# Design notebook: an antibody Fv against UPF0235 protein AUK45_00815

Target, UPF0235 protein AUK45_00815 from Bacteria: MKYLRIKVIPKSPKTEIVGELDDGTIKIRVAAPPEKGKANAELIKFLAKHFGINKSDIKIISGKSEPLKLVKIES

Starting design, an antibody Fv numbered sequentially along each chain: VH: QVQLVQSGGGVVQPGRSLKLSCLASGYTYKIYETNWVKQRPGRGLEWIGRIAEFVDKIHYNQDFKDRFTISRDKSKNTLYLQMNSLRPEDTAVYYCARGVGGALGDWGQGTLVTVSS VL: DIQMTQSPSTLSASVGDRVTITCKASENINIFLSWYQQKPGKAPKLLIYGASDLETGVPSRFSGSGSGTDFTLTISSLQPDDFATYYCGQSYRNPLTFGQGTKVEVK

Folding the sequences together gives this model.
């Protein structure tokens, strides 16, 4: 059960990991618009598939309305 | 049930090279980052570097980058630490450790490297 | 590099004591701090991550607190299994760095 620092790039053609910054921040572009939690929902869906876990185990702890997010993985 | 099984240690003369192995038994996810950590006898922990499976990116502590190389063999689920031009101060236990976001939740048993003439 | 300083370096305690170990970071690391326990001849074991979250299987007598630069590990009632060396480690920025350790030993 761990914390990730993620920078989200919304409104992208597809959802994918695009890099890792030198400080360990993971850059993910997201195939969803930024408004109304749509990018957050797409991010959670992507991470759930990547980890093979339920979406309910993934929580955005900080930065819900920001590109830079703190995400907790509860497994 | 992840286990990290280490091998490849031993006693070597200064100036020689050694390659350490870290086998991940069980499944592995792309989100995990595997690290190498050094601990000299009776001393604290020093981070050597890690590999980020997501993006095939390797990060190094600059103190080690000139002599140590991290690599992996995906087909064997094995991470390597190549140590060149070994010095007496490299005498230590070397751990591989796996985590997410730098919280190191899984550790290998450690591999002793002794550099002495 | 972010320097991590633990206090005290050595602590003598008895079973049942409340033990407090502090860790100070040379700059703001938010909550990106972990606590590890290490016994002689063994690998470190993760106790706490994210400053205050307990790792699975770790007894509830262990707790962590703090954010920013000042962090505390507390053992509410020391047990025989808790005599060990404890390290803090930051994961806010590369290189990852660790405190010098705190040895908790029998009084």
């Amino acid at each position: 059960m761990k914390y990730l620092r993620i920078k989200v790039i919304p409104k992208s053609p597809k959802t994918e990991i695009v890099g890792e910054l030198d400080d360990g921040t993971i850059k993910i572009r997201v195939a969803a618009p930024p408004e109304k939690g749509k990018a957050n929902a797409e991010l959670i869906k992507f991470l759930a598939k990547h980890f093979g876990i339920n979406k309910s185990d993934i929580k955005i702890i900080s930065g819900k309305s920001e590109p830079l997010k703190l995400v907790k993985i509860e497994s | 049930q992840v286990q990290l099984v280490q091998s490849g240690g031993g006693v070597v003369q200064p100036g020689r090279s050694l390659k350490l192995s870290c086998l991940a038994s069980g499944y592995t996810y792309k989100i995990y980052e595997t690290n190498w950590v050094k601990q000299r006898p009776g001393r604290g922990l020093e981070w050597i570097g890690r590999i980020a499976e997501f993006v095939d990116k390797i990060h190094y502590n600059q103190d080690f980058k000139d002599r140590f190389t991290i690599s992996r063999d995906k087909s064997k689920n094995t991470l390597y630490l190549q140590m060149n031009s070994l010095r007496p101060e490299d005498t230590a236990v070397y751990y591989c450790a796996r985590g997410v976001g730098g919280a190191l939740g899984d550790w290998g048993q450690g591999t002793l490297v002794t550099v002495s003439s | 590099d972010i320097q991590m300083t633990q206090s005290p370096s050595t602590l003598s305690a008895s079973v049942g004591d409340r033990v407090t170990i502090t860790c100070k970071a040379s700059e703001n690391i938010n909550i990106f701090l972990s606590w590890y326990q290490q016994k002689p001849g063994k690998a470190p074991k993760l106790l706490i991550y994210g400053a205050s979250d307990l790792e699975t299987g770790v007894p509830s007598r262990f707790s962590g607190s703090g954010s920013g630069t000042d962090f505390t590990l507390t053992i509410s009632s020391l047990q025989p299994d808790d005599f060990a060396t404890y390290y803090c480690g930051q994961s806010y920025r590369n290189p990852l760095t660790f405190g010098q350790g705190t040895k908790v030993e029998v009084k």

Every structure and every effect on binding below was computed from models, and none has been tested at the bench.

## VH G102L + VL I31F

The starting design was the first running best. In its CDR-H3, VH Gly102 had no lasting contact with the target. In CDR-L1, VL Ile31 lay against target Tyr3 and Leu70. The design made both residues larger and kept them nonpolar.

With VH G102L + VL I31F, the predicted hold of the binder on the target loosened, and the running best stayed as it was. The model of the new complex was too uncertain to show what Leu102 or Phe31 touched, so the contacts offer no explanation.

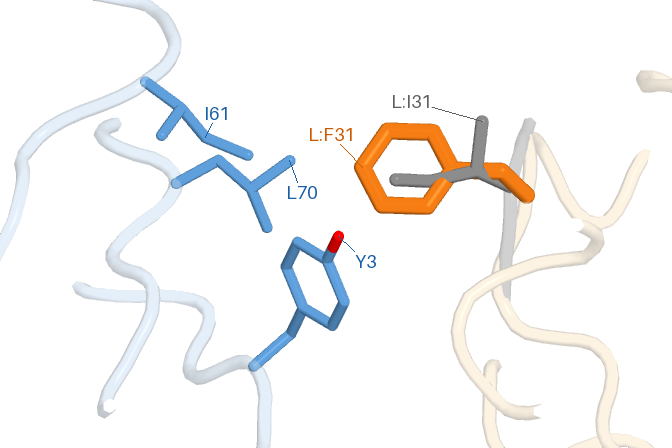
Close-up of VL I31F with target Tyr3, Ile61 and Leu70; the old side chain is gray, the new one orange and the target blue. Only one of the repeated predictions is pictured each time, with dashes for its possible hydrogen bonds; the text follows the consensus of the predictions, so the two can differ.

## VH Y29N + VH K30R + VL Y49L

Two swaps fell in CDR-H1, where VH Tyr29 rested on target Phe51 and VH Lys30 on target His50. The third was in the VL framework. There Tyr49 lay over target Met1, Lys2 and Tyr3, and its side chain hydrogen-bonded to the backbone of Met1.

Once VH Y29N + VH K30R + VL Y49L were in the sequence, predicted affinity was lower than the running best's, which was kept. No new contacts could be read with confidence. One likely cost is at position 49, since leucine cannot make tyrosine's side-chain hydrogen bond, but the three swaps were not separated.

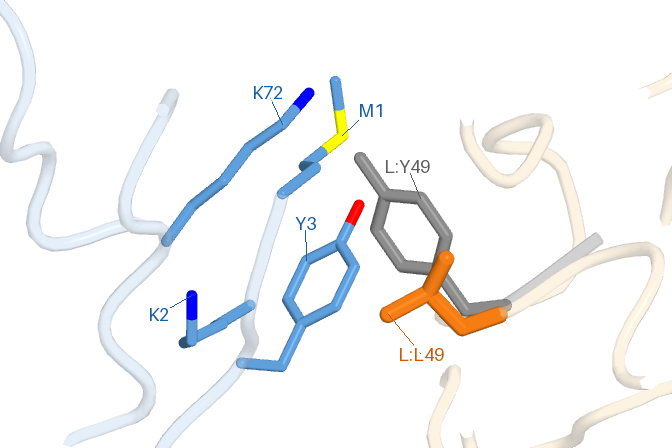
Close-up of VL Y49L with target Met1, Lys2, Tyr3 and Lys72.

## VH Y29W + VH R50F + VL Y92M

VH Tyr29 in CDR-H1 again started from its contact with target Phe51. VH Arg50 in CDR-H2 made only slight contact with target Glu20 and Gly24. VL Tyr92 in CDR-L3 hydrogen-bonded to target Arg5 through its own backbone.

Binding to the target after VH Y29W + VH R50F + VL Y92M was predicted to be much reduced, and the running best did not change. The new side chains could not be placed reliably. Phenylalanine lacks arginine's positive charge, which may have been useful near the acidic Glu20, though any of the three swaps could have contributed.

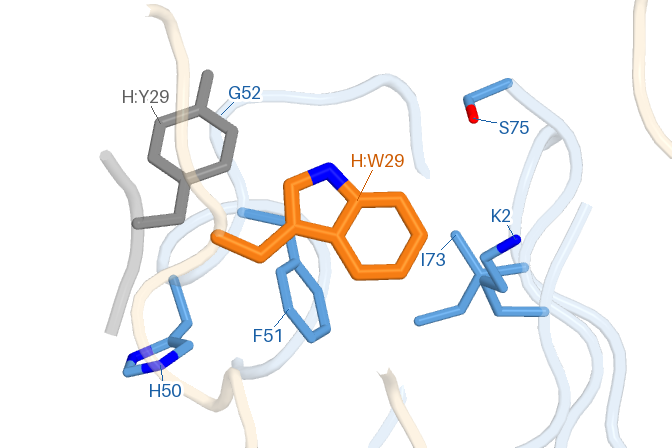
Close-up of VH Y29W with target Lys2, His50, Phe51, Gly52, Ile73 and Ser75.

## VL I31F

This design took the CDR-L1 swap by itself. VL Ile31 touched target Tyr3 and Leu70, and phenylalanine offered a larger, aromatic but still nonpolar side chain.

With VL I31F engineered into the binder, the target was predicted to find it a looser partner, so the running best was retained. On this background, then, the swap was unfavorable without any help from VH G102L. The model gave no dependable contacts for Phe31, and the loss of affinity remains unexplained.

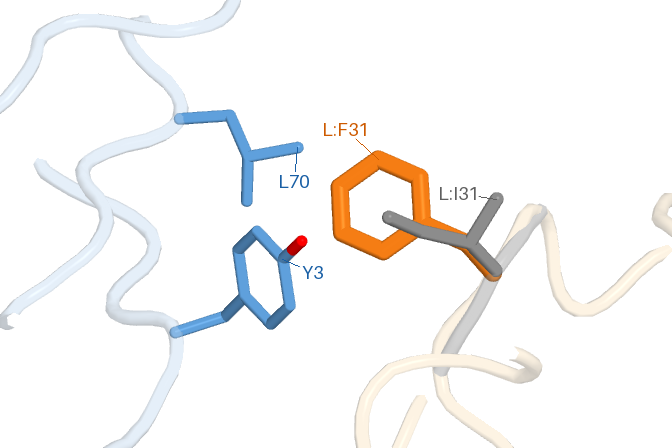
Close-up of VL I31F, laid onto the earlier design's pose, with target Tyr3 and Leu70.

## VH F54L + VH G101F

VH Phe54 in CDR-H2 lay against target Ile17 and Ile26. VH Gly101 in CDR-H3 only grazed target Tyr3 and Leu4. One swap removed an aromatic ring and the other added one.

With VH F54L + VH G101F, the predicted hold on the target loosened greatly, and the running best stood. The new contacts were not resolved. Phenylalanine is far bulkier than glycine and may have crowded the interface at position 101, but the loss cannot be assigned to either swap alone.

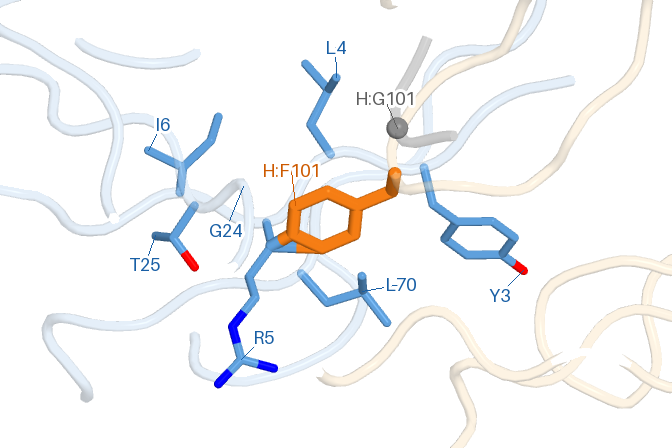
Close-up of VH G101F with target Tyr3, Leu4, Arg5, Ile6, Gly24, Thr25 and Leu70.

## VH K30E + VH I58P + VH A103D

VH Lys30 in CDR-H1 rested on target His50. VH Ile58 in CDR-H2 had no lasting target contact. VH Ala103 in CDR-H3 lay against target Lys2. The swaps reversed a charge, introduced a proline and added an acid.

Once VH K30E + VH I58P + VH A103D were in the sequence, predicted affinity was far lower, and the running best was unchanged. No trustworthy contacts emerged. Proline restricts the backbone and may have disturbed CDR-H2, but the combination does not show which swap did the damage.

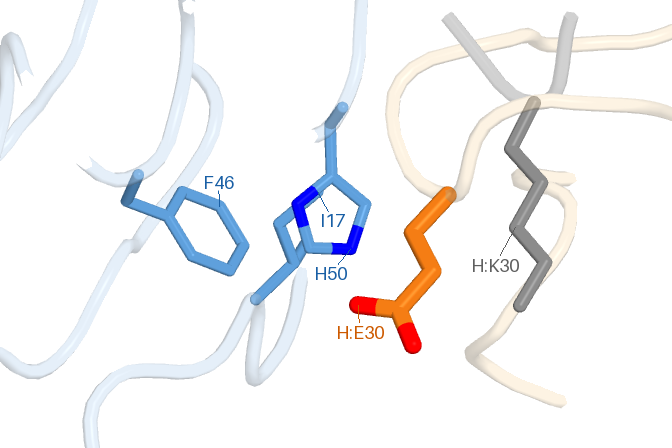
Close-up of VH K30E with target Ile17, Phe46 and His50.

## VH Y29S + VH F54M + VH H59Y

In CDR-H1, VH Tyr29 touched target Phe51. In CDR-H2, VH Phe54 covered target Ile17 and Ile26, while VH His59 hydrogen-bonded to target Glu20.

Binding to the target after VH Y29S + VH F54M + VH H59Y was predicted to be reduced, and the running best was kept. The positions of the new side chains were uncertain. Methionine is nonpolar but lacks phenylalanine's aromatic ring, a possible loss against the two isoleucines. The other swaps may have mattered as much.

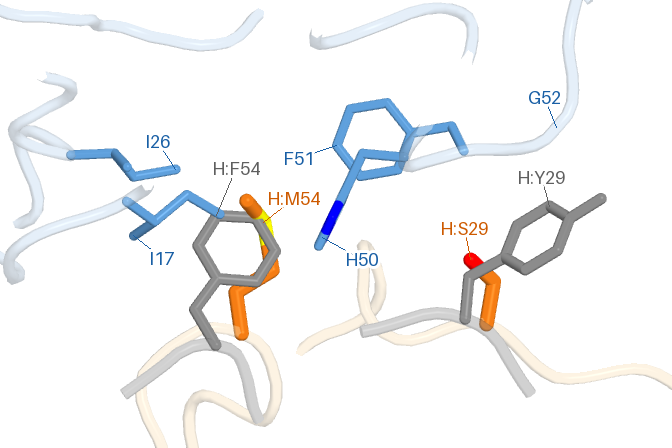
Close-up of VH F54M and VH Y29S with target Ile17, Ile26, His50, Phe51 and Gly52.

## VH F54K

Here VH Phe54 was changed alone. In the running best it lay on target Ile17 and Ile26, and lysine put a flexible, positively charged side chain in its place.

With VH F54K engineered into the binder, the target was predicted to find it a much looser partner. The running best did not move. Lysine's contacts could not be read, but a charged group is probably a poor replacement for an aromatic ring facing two isoleucines. As a single swap, this points directly to position 54.

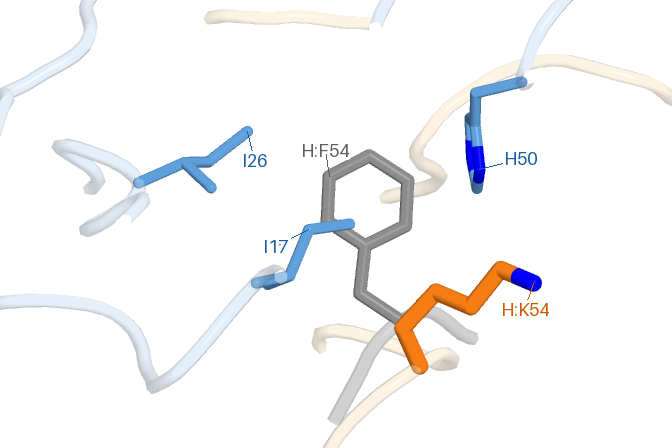
Close-up of VH F54K with target Ile17, Ile26 and His50.

## VH A103D

VH Ala103, in CDR-H3, lay against target Lys2. Aspartate alone was introduced here, bringing a negative charge towards a positively charged target residue.

With VH A103D, the predicted hold of the binder loosened greatly, and the running best remained in place. The modeled contacts were not dependable. Opposite charges would ordinarily be expected to help, so simple charge matching does not account for this result.

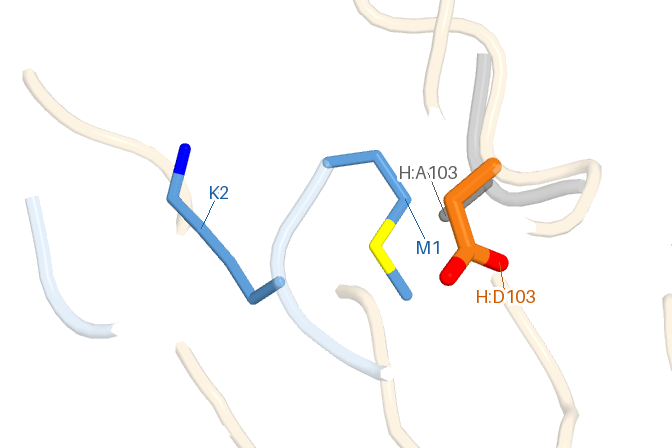
Close-up of VH A103D with target Met1 and Lys2.

## VH Y29W + VL G50V + VL D53N

VH Tyr29 in CDR-H1 touched target Phe51. In CDR-L2, VL Gly50 made slight contact with target Tyr3, while VL Asp53 hydrogen-bonded to Tyr3, lay against it and formed a salt bridge with target Lys72.

Once VH Y29W + VL G50V + VL D53N were in the sequence, predicted affinity was lower, and the running best was retained. New contacts could not be assigned. Asparagine has no charge and cannot keep the salt bridge to Lys72, a likely cost, though the other two swaps were present as well.

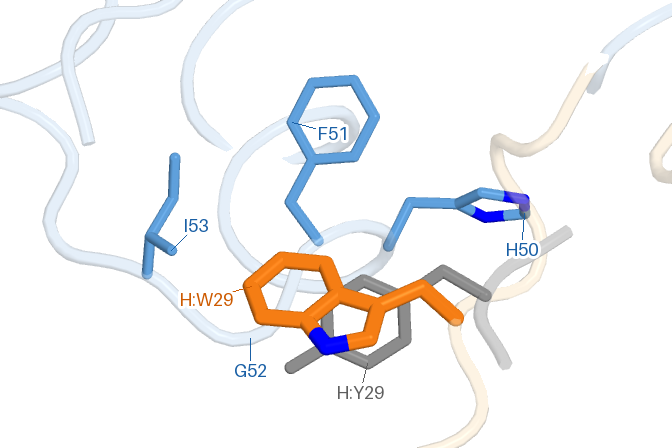
Close-up of VH Y29W, laid onto the earlier design's pose, with target His50, Phe51, Gly52 and Ile53.

## VH A103P + VL E55Q

Both original residues met target Lys2: VH Ala103 in CDR-H3 lay against it, and VL Glu55 in CDR-L2 formed a salt bridge with it.

Binding to the target after VH A103P + VL E55Q was predicted to be much reduced, leaving the running best as before. The new contacts were unclear. Glutamine is close to glutamate in size but neutral, so losing the salt bridge probably hurt. Proline's share is unknown.

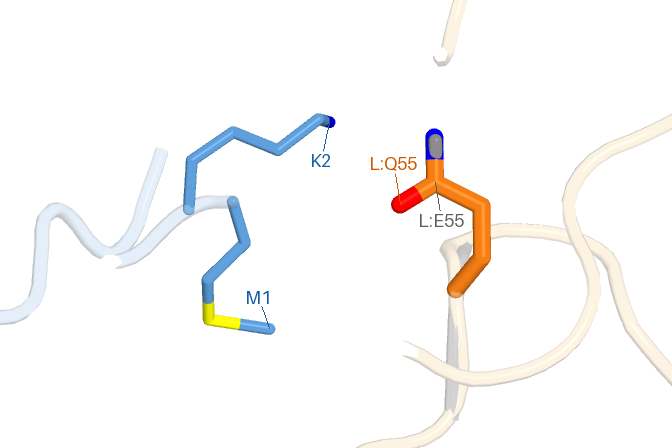
Close-up of VL E55Q, laid onto the earlier design's pose, with target Met1 and Lys2.

## VH G102L + VH A103D + VL I31F

This design was also built on the starting sequence. VH Gly102 had no lasting target contact, VH Ala103 lay against target Lys2, and VL Ile31 touched target Tyr3 and Leu70.

With VH G102L + VH A103D + VL I31F engineered into the binder, the target was predicted to find it a tighter partner. All three swaps were carried forward in a new running best.

Leu102 lightly touched target Arg5, Asp23 and Gly24. Asp103 still met Lys2, and Phe31 still met Tyr3 and Leu70. Nearby, VH Ile31 lost contact with target Leu4 but gained Ile17 and His50, with a hydrogen bond from its backbone to His50. The swaps appear to depend on one another: A103D alone, I31F alone and G102L + I31F had all been predicted to weaken binding. The contacts do not show why the trio differs.

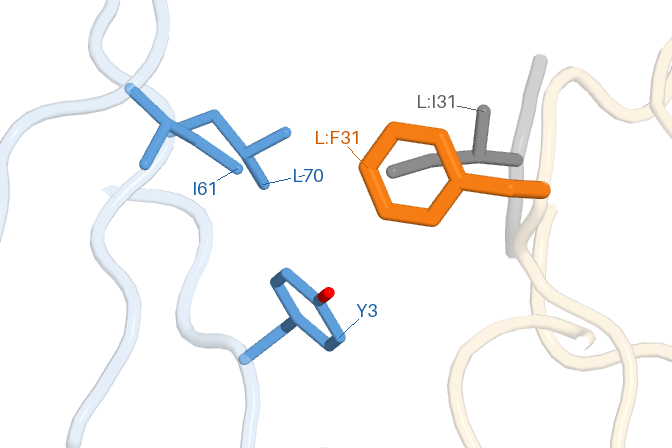
Close-up of VL I31F with target Tyr3, Ile61 and Leu70.

## VH E33W

VH Glu33 in CDR-H1 sat close to target Glu20, placing two negative charges near each other. Tryptophan replaced it on the new running best.

With VH E33W, the predicted hold of the binder on the target tightened, and the swap was carried forward.

Trp33 lay against target Leu4, Gly24 and Ile26 and hydrogen-bonded to Glu20. VH Arg50 gained a side-chain hydrogen bond to the backbone of target Asp22, and VH Ala52 and VH Phe54 gained contact with Glu20. VH Ile31 lost its backbone hydrogen bond to His50, and VH Lys57 lost some contact with Glu20. The likely reason for the gain is that a charge clash gave way to a large aromatic surface, and this single swap isolates the effect.

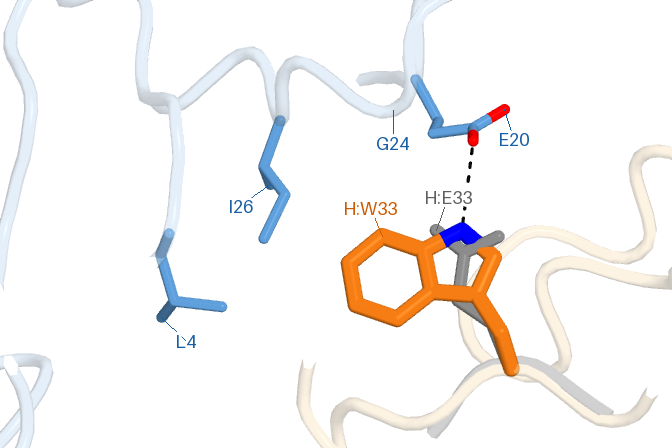
Close-up of VH E33W with target Leu4, Glu20, Gly24 and Ile26.

## VH V100M + VL F32E + VL N94Y

VH Val100 in CDR-H3 lay against target Lys2 and Phe51. VL Phe32 in CDR-L1 covered target Arg5 and Leu70. VL Asn94 in CDR-L3 used its side chain to hydrogen-bond to the backbone of target Asp22.

Once VH V100M + VL F32E + VL N94Y were in the sequence, predicted affinity was far lower, and the running best was kept.

Met100 kept Phe51 but lost Lys2. Glu32 formed a salt bridge with Arg5 but lost Leu70. Tyr94 hydrogen-bonded to Glu20 and lay on Asp22 and Asp23. The binder also shifted on the target: VH Trp33 lost Gly24, VH Arg50 its hydrogen bond to Asp22, and VH His59 its packing against Glu20. The new polar contacts probably did not repay these losses, whose source among the three swaps is unresolved.

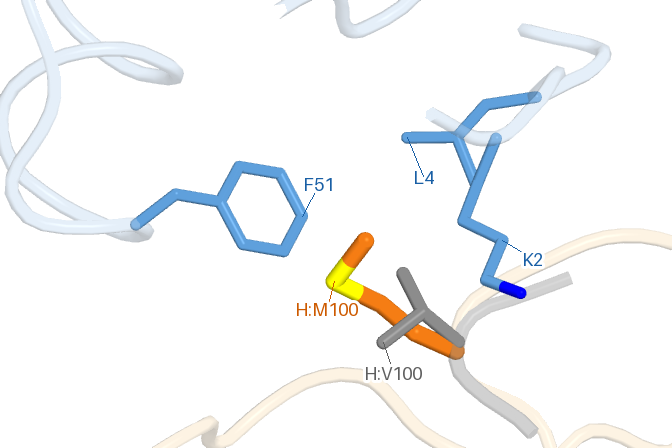
Close-up of VH V100M with target Lys2, Leu4 and Phe51.

## VL F32D

VL Phe32 in CDR-L1 lay over target Arg5 and Leu70. Aspartate, smaller and negatively charged, was tried there alone.

Binding to the target after VL F32D was predicted to be much reduced, and the running best stayed put. No reliable contacts were available for Asp32. A small charged side chain probably cannot replace phenylalanine's nonpolar contact with Leu70, even with the oppositely charged Arg5 nearby.

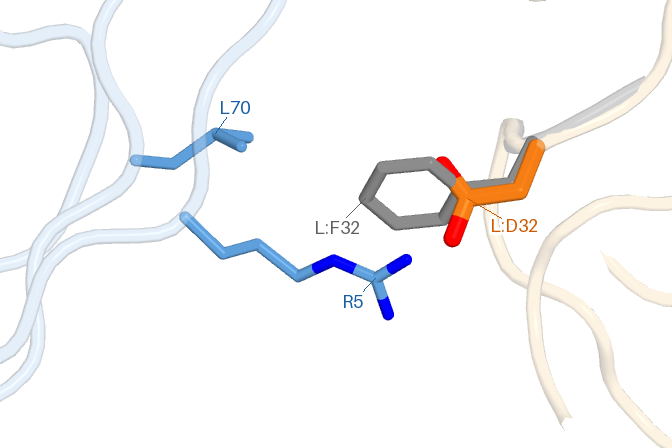
Close-up of VL F32D, laid onto the earlier design's pose, with target Arg5 and Leu70.

## VH K30R + VL G50S

VH Lys30 in CDR-H1 rested on target His50, and VL Gly50 in CDR-L2 made slight contact with target Tyr3. Arginine preserved the positive charge at the first position, while serine added a small polar side chain at the second.

With VH K30R + VL G50S engineered into the binder, the target was predicted to find it a looser partner, so neither swap was carried forward.

Arg30 made only a faint contact with His50. Ser50 gained fuller contact with Tyr3, but nearby VL Asp53 lost its salt bridge to target Lys72. That lost charge pairing is a plausible reason, though the two swaps were not tested apart.

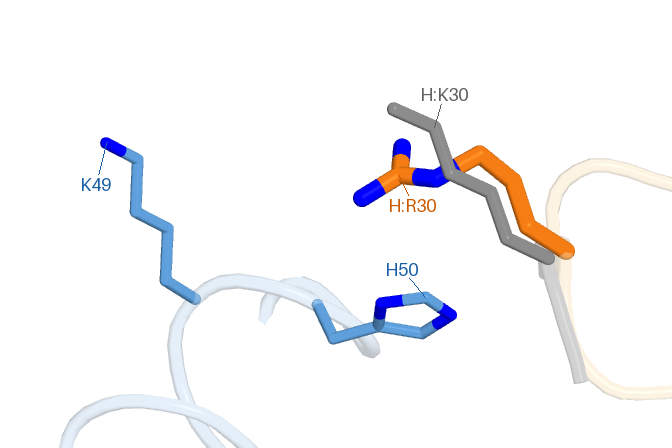
Close-up of VH K30R with target Lys49 and His50.

## VH Y29R + VH F54N

VH Tyr29 in CDR-H1 lay against target Phe51. VH Phe54 in CDR-H2 now touched target Glu20 as well as Ile17 and Ile26. Both aromatic residues were replaced by polar ones.

With VH Y29R + VH F54N, the predicted hold on the target loosened greatly, and the running best was unchanged. The model did not settle the new contacts. Polar asparagine is probably a poor match for the two isoleucines, although arginine at position 29 may also have contributed.

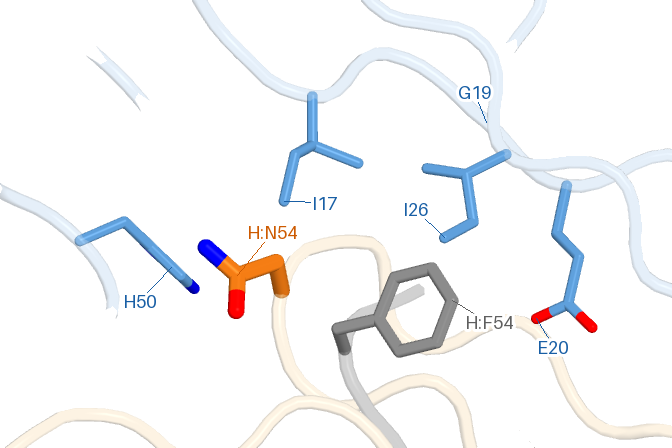
Close-up of VH F54N with target Ile17, Gly19, Glu20, Ile26 and His50.

## VH Y32V + VL S91Q

VH Tyr32 in CDR-H1 had no lasting target contact. VL Ser91 in CDR-L3 hydrogen-bonded to target Arg5 through its backbone.

Once VH Y32V + VL S91Q were in the sequence, predicted affinity was higher, and both swaps were carried forward.

Val32 still had no lasting contact, and Gln91 kept the backbone hydrogen bond to Arg5. VH Lys30 and VH Ile31 each gained a backbone hydrogen bond to target His50. These may account for the gain, but the contacts do not show how the swaps produced them, or which one mattered.

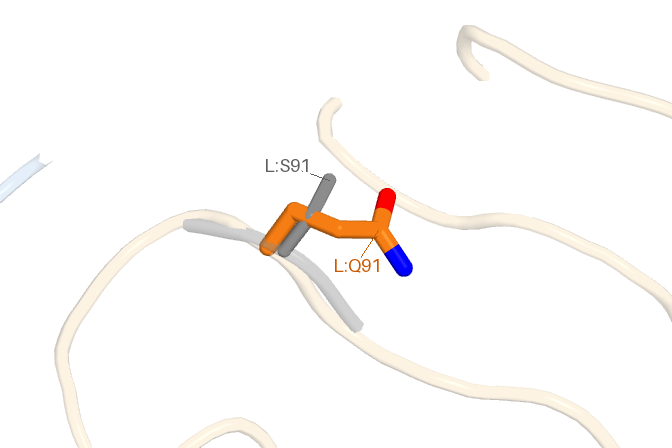
Close-up of VL S91Q, with no target residue close enough to be drawn.

## The overall best

The last running best was the overall best, and its predicted binding was far better than the starting design's. It carries VH Y32V, E33W, G102L and A103D, with VL I31F and S91Q.

Final design: VH: QVQLVQSGGGVVQPGRSLKLSCLASGYTYKIVWTNWVKQRPGRGLEWIGRIAEFVDKIHYNQDFKDRFTISRDKSKNTLYLQMNSLRPEDTAVYYCARGVGLDLGDWGQGTLVTVSS VL: DIQMTQSPSTLSASVGDRVTITCKASENINFFLSWYQQKPGKAPKLLIYGASDLETGVPSRFSGSGSGTDFTLTISSLQPDDFATYYCGQQYRNPLTFGQGTKVEVK

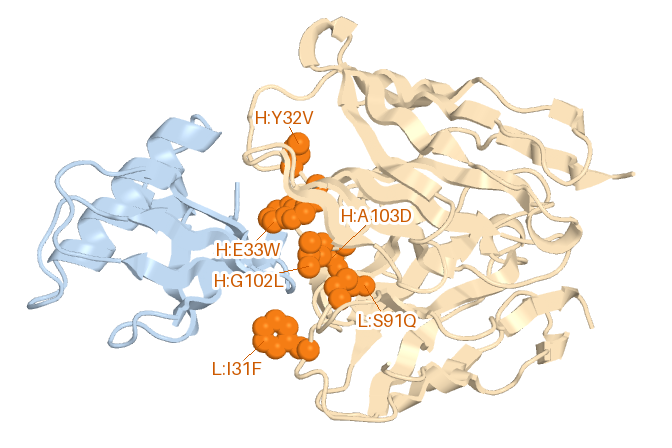
The whole final complex, with the target pale blue, the binder pale orange and the side chains that differ from the start shown as orange spheres.

## What this target wants from a binder

The predictions favor a nonpolar, largely aromatic VH surface over target Leu4, Ile17, Gly24 and Ile26. VH Trp33 and Phe54 carry much of it. Trp33 has the clearest support, because its swap was tested alone and removed a negative charge beside Glu20. At position 54, lysine alone was strongly unfavorable, while leucine, methionine and asparagine fared badly only in combinations. Phenylalanine is the choice to keep.

VH Tyr29, against His50 and Phe51, is also worth keeping. Asparagine, serine, arginine and tryptophan all appeared there in weaker designs, but never alone. Lys30 and Ile31 add contacts with His50, including backbone hydrogen bonds.

Charge should be matched to each side of the site. Near target Glu20 and Asp22, the models favor VH Arg50, Lys57 and His59. Near target Lys2 and Lys72, they favor acids: VL Glu55 and Asp53. Neutral replacements for these two acids appeared only in weaker combinations, so their individual value is likely rather than shown.

On the VL side, position 32 needs a nonpolar aromatic side chain against Leu70. Aspartate alone was strongly unfavorable, and glutamate fared no better within a combination, despite its salt bridge to Arg5. VL Tyr49 adds contacts with Met1, Lys2 and Tyr3, while VL residues 91 and 92 reach Arg5 through their backbones.

Context matters most at VH 102 and 103 and VL 31. Leucine, aspartate and phenylalanine were favored there together, yet aspartate or phenylalanine alone was not. The predictions therefore favor moving those three as a set, and avoiding acids beside Glu20, charged side chains over the isoleucines or Leu70, and changes that break the salt bridges to the lysines.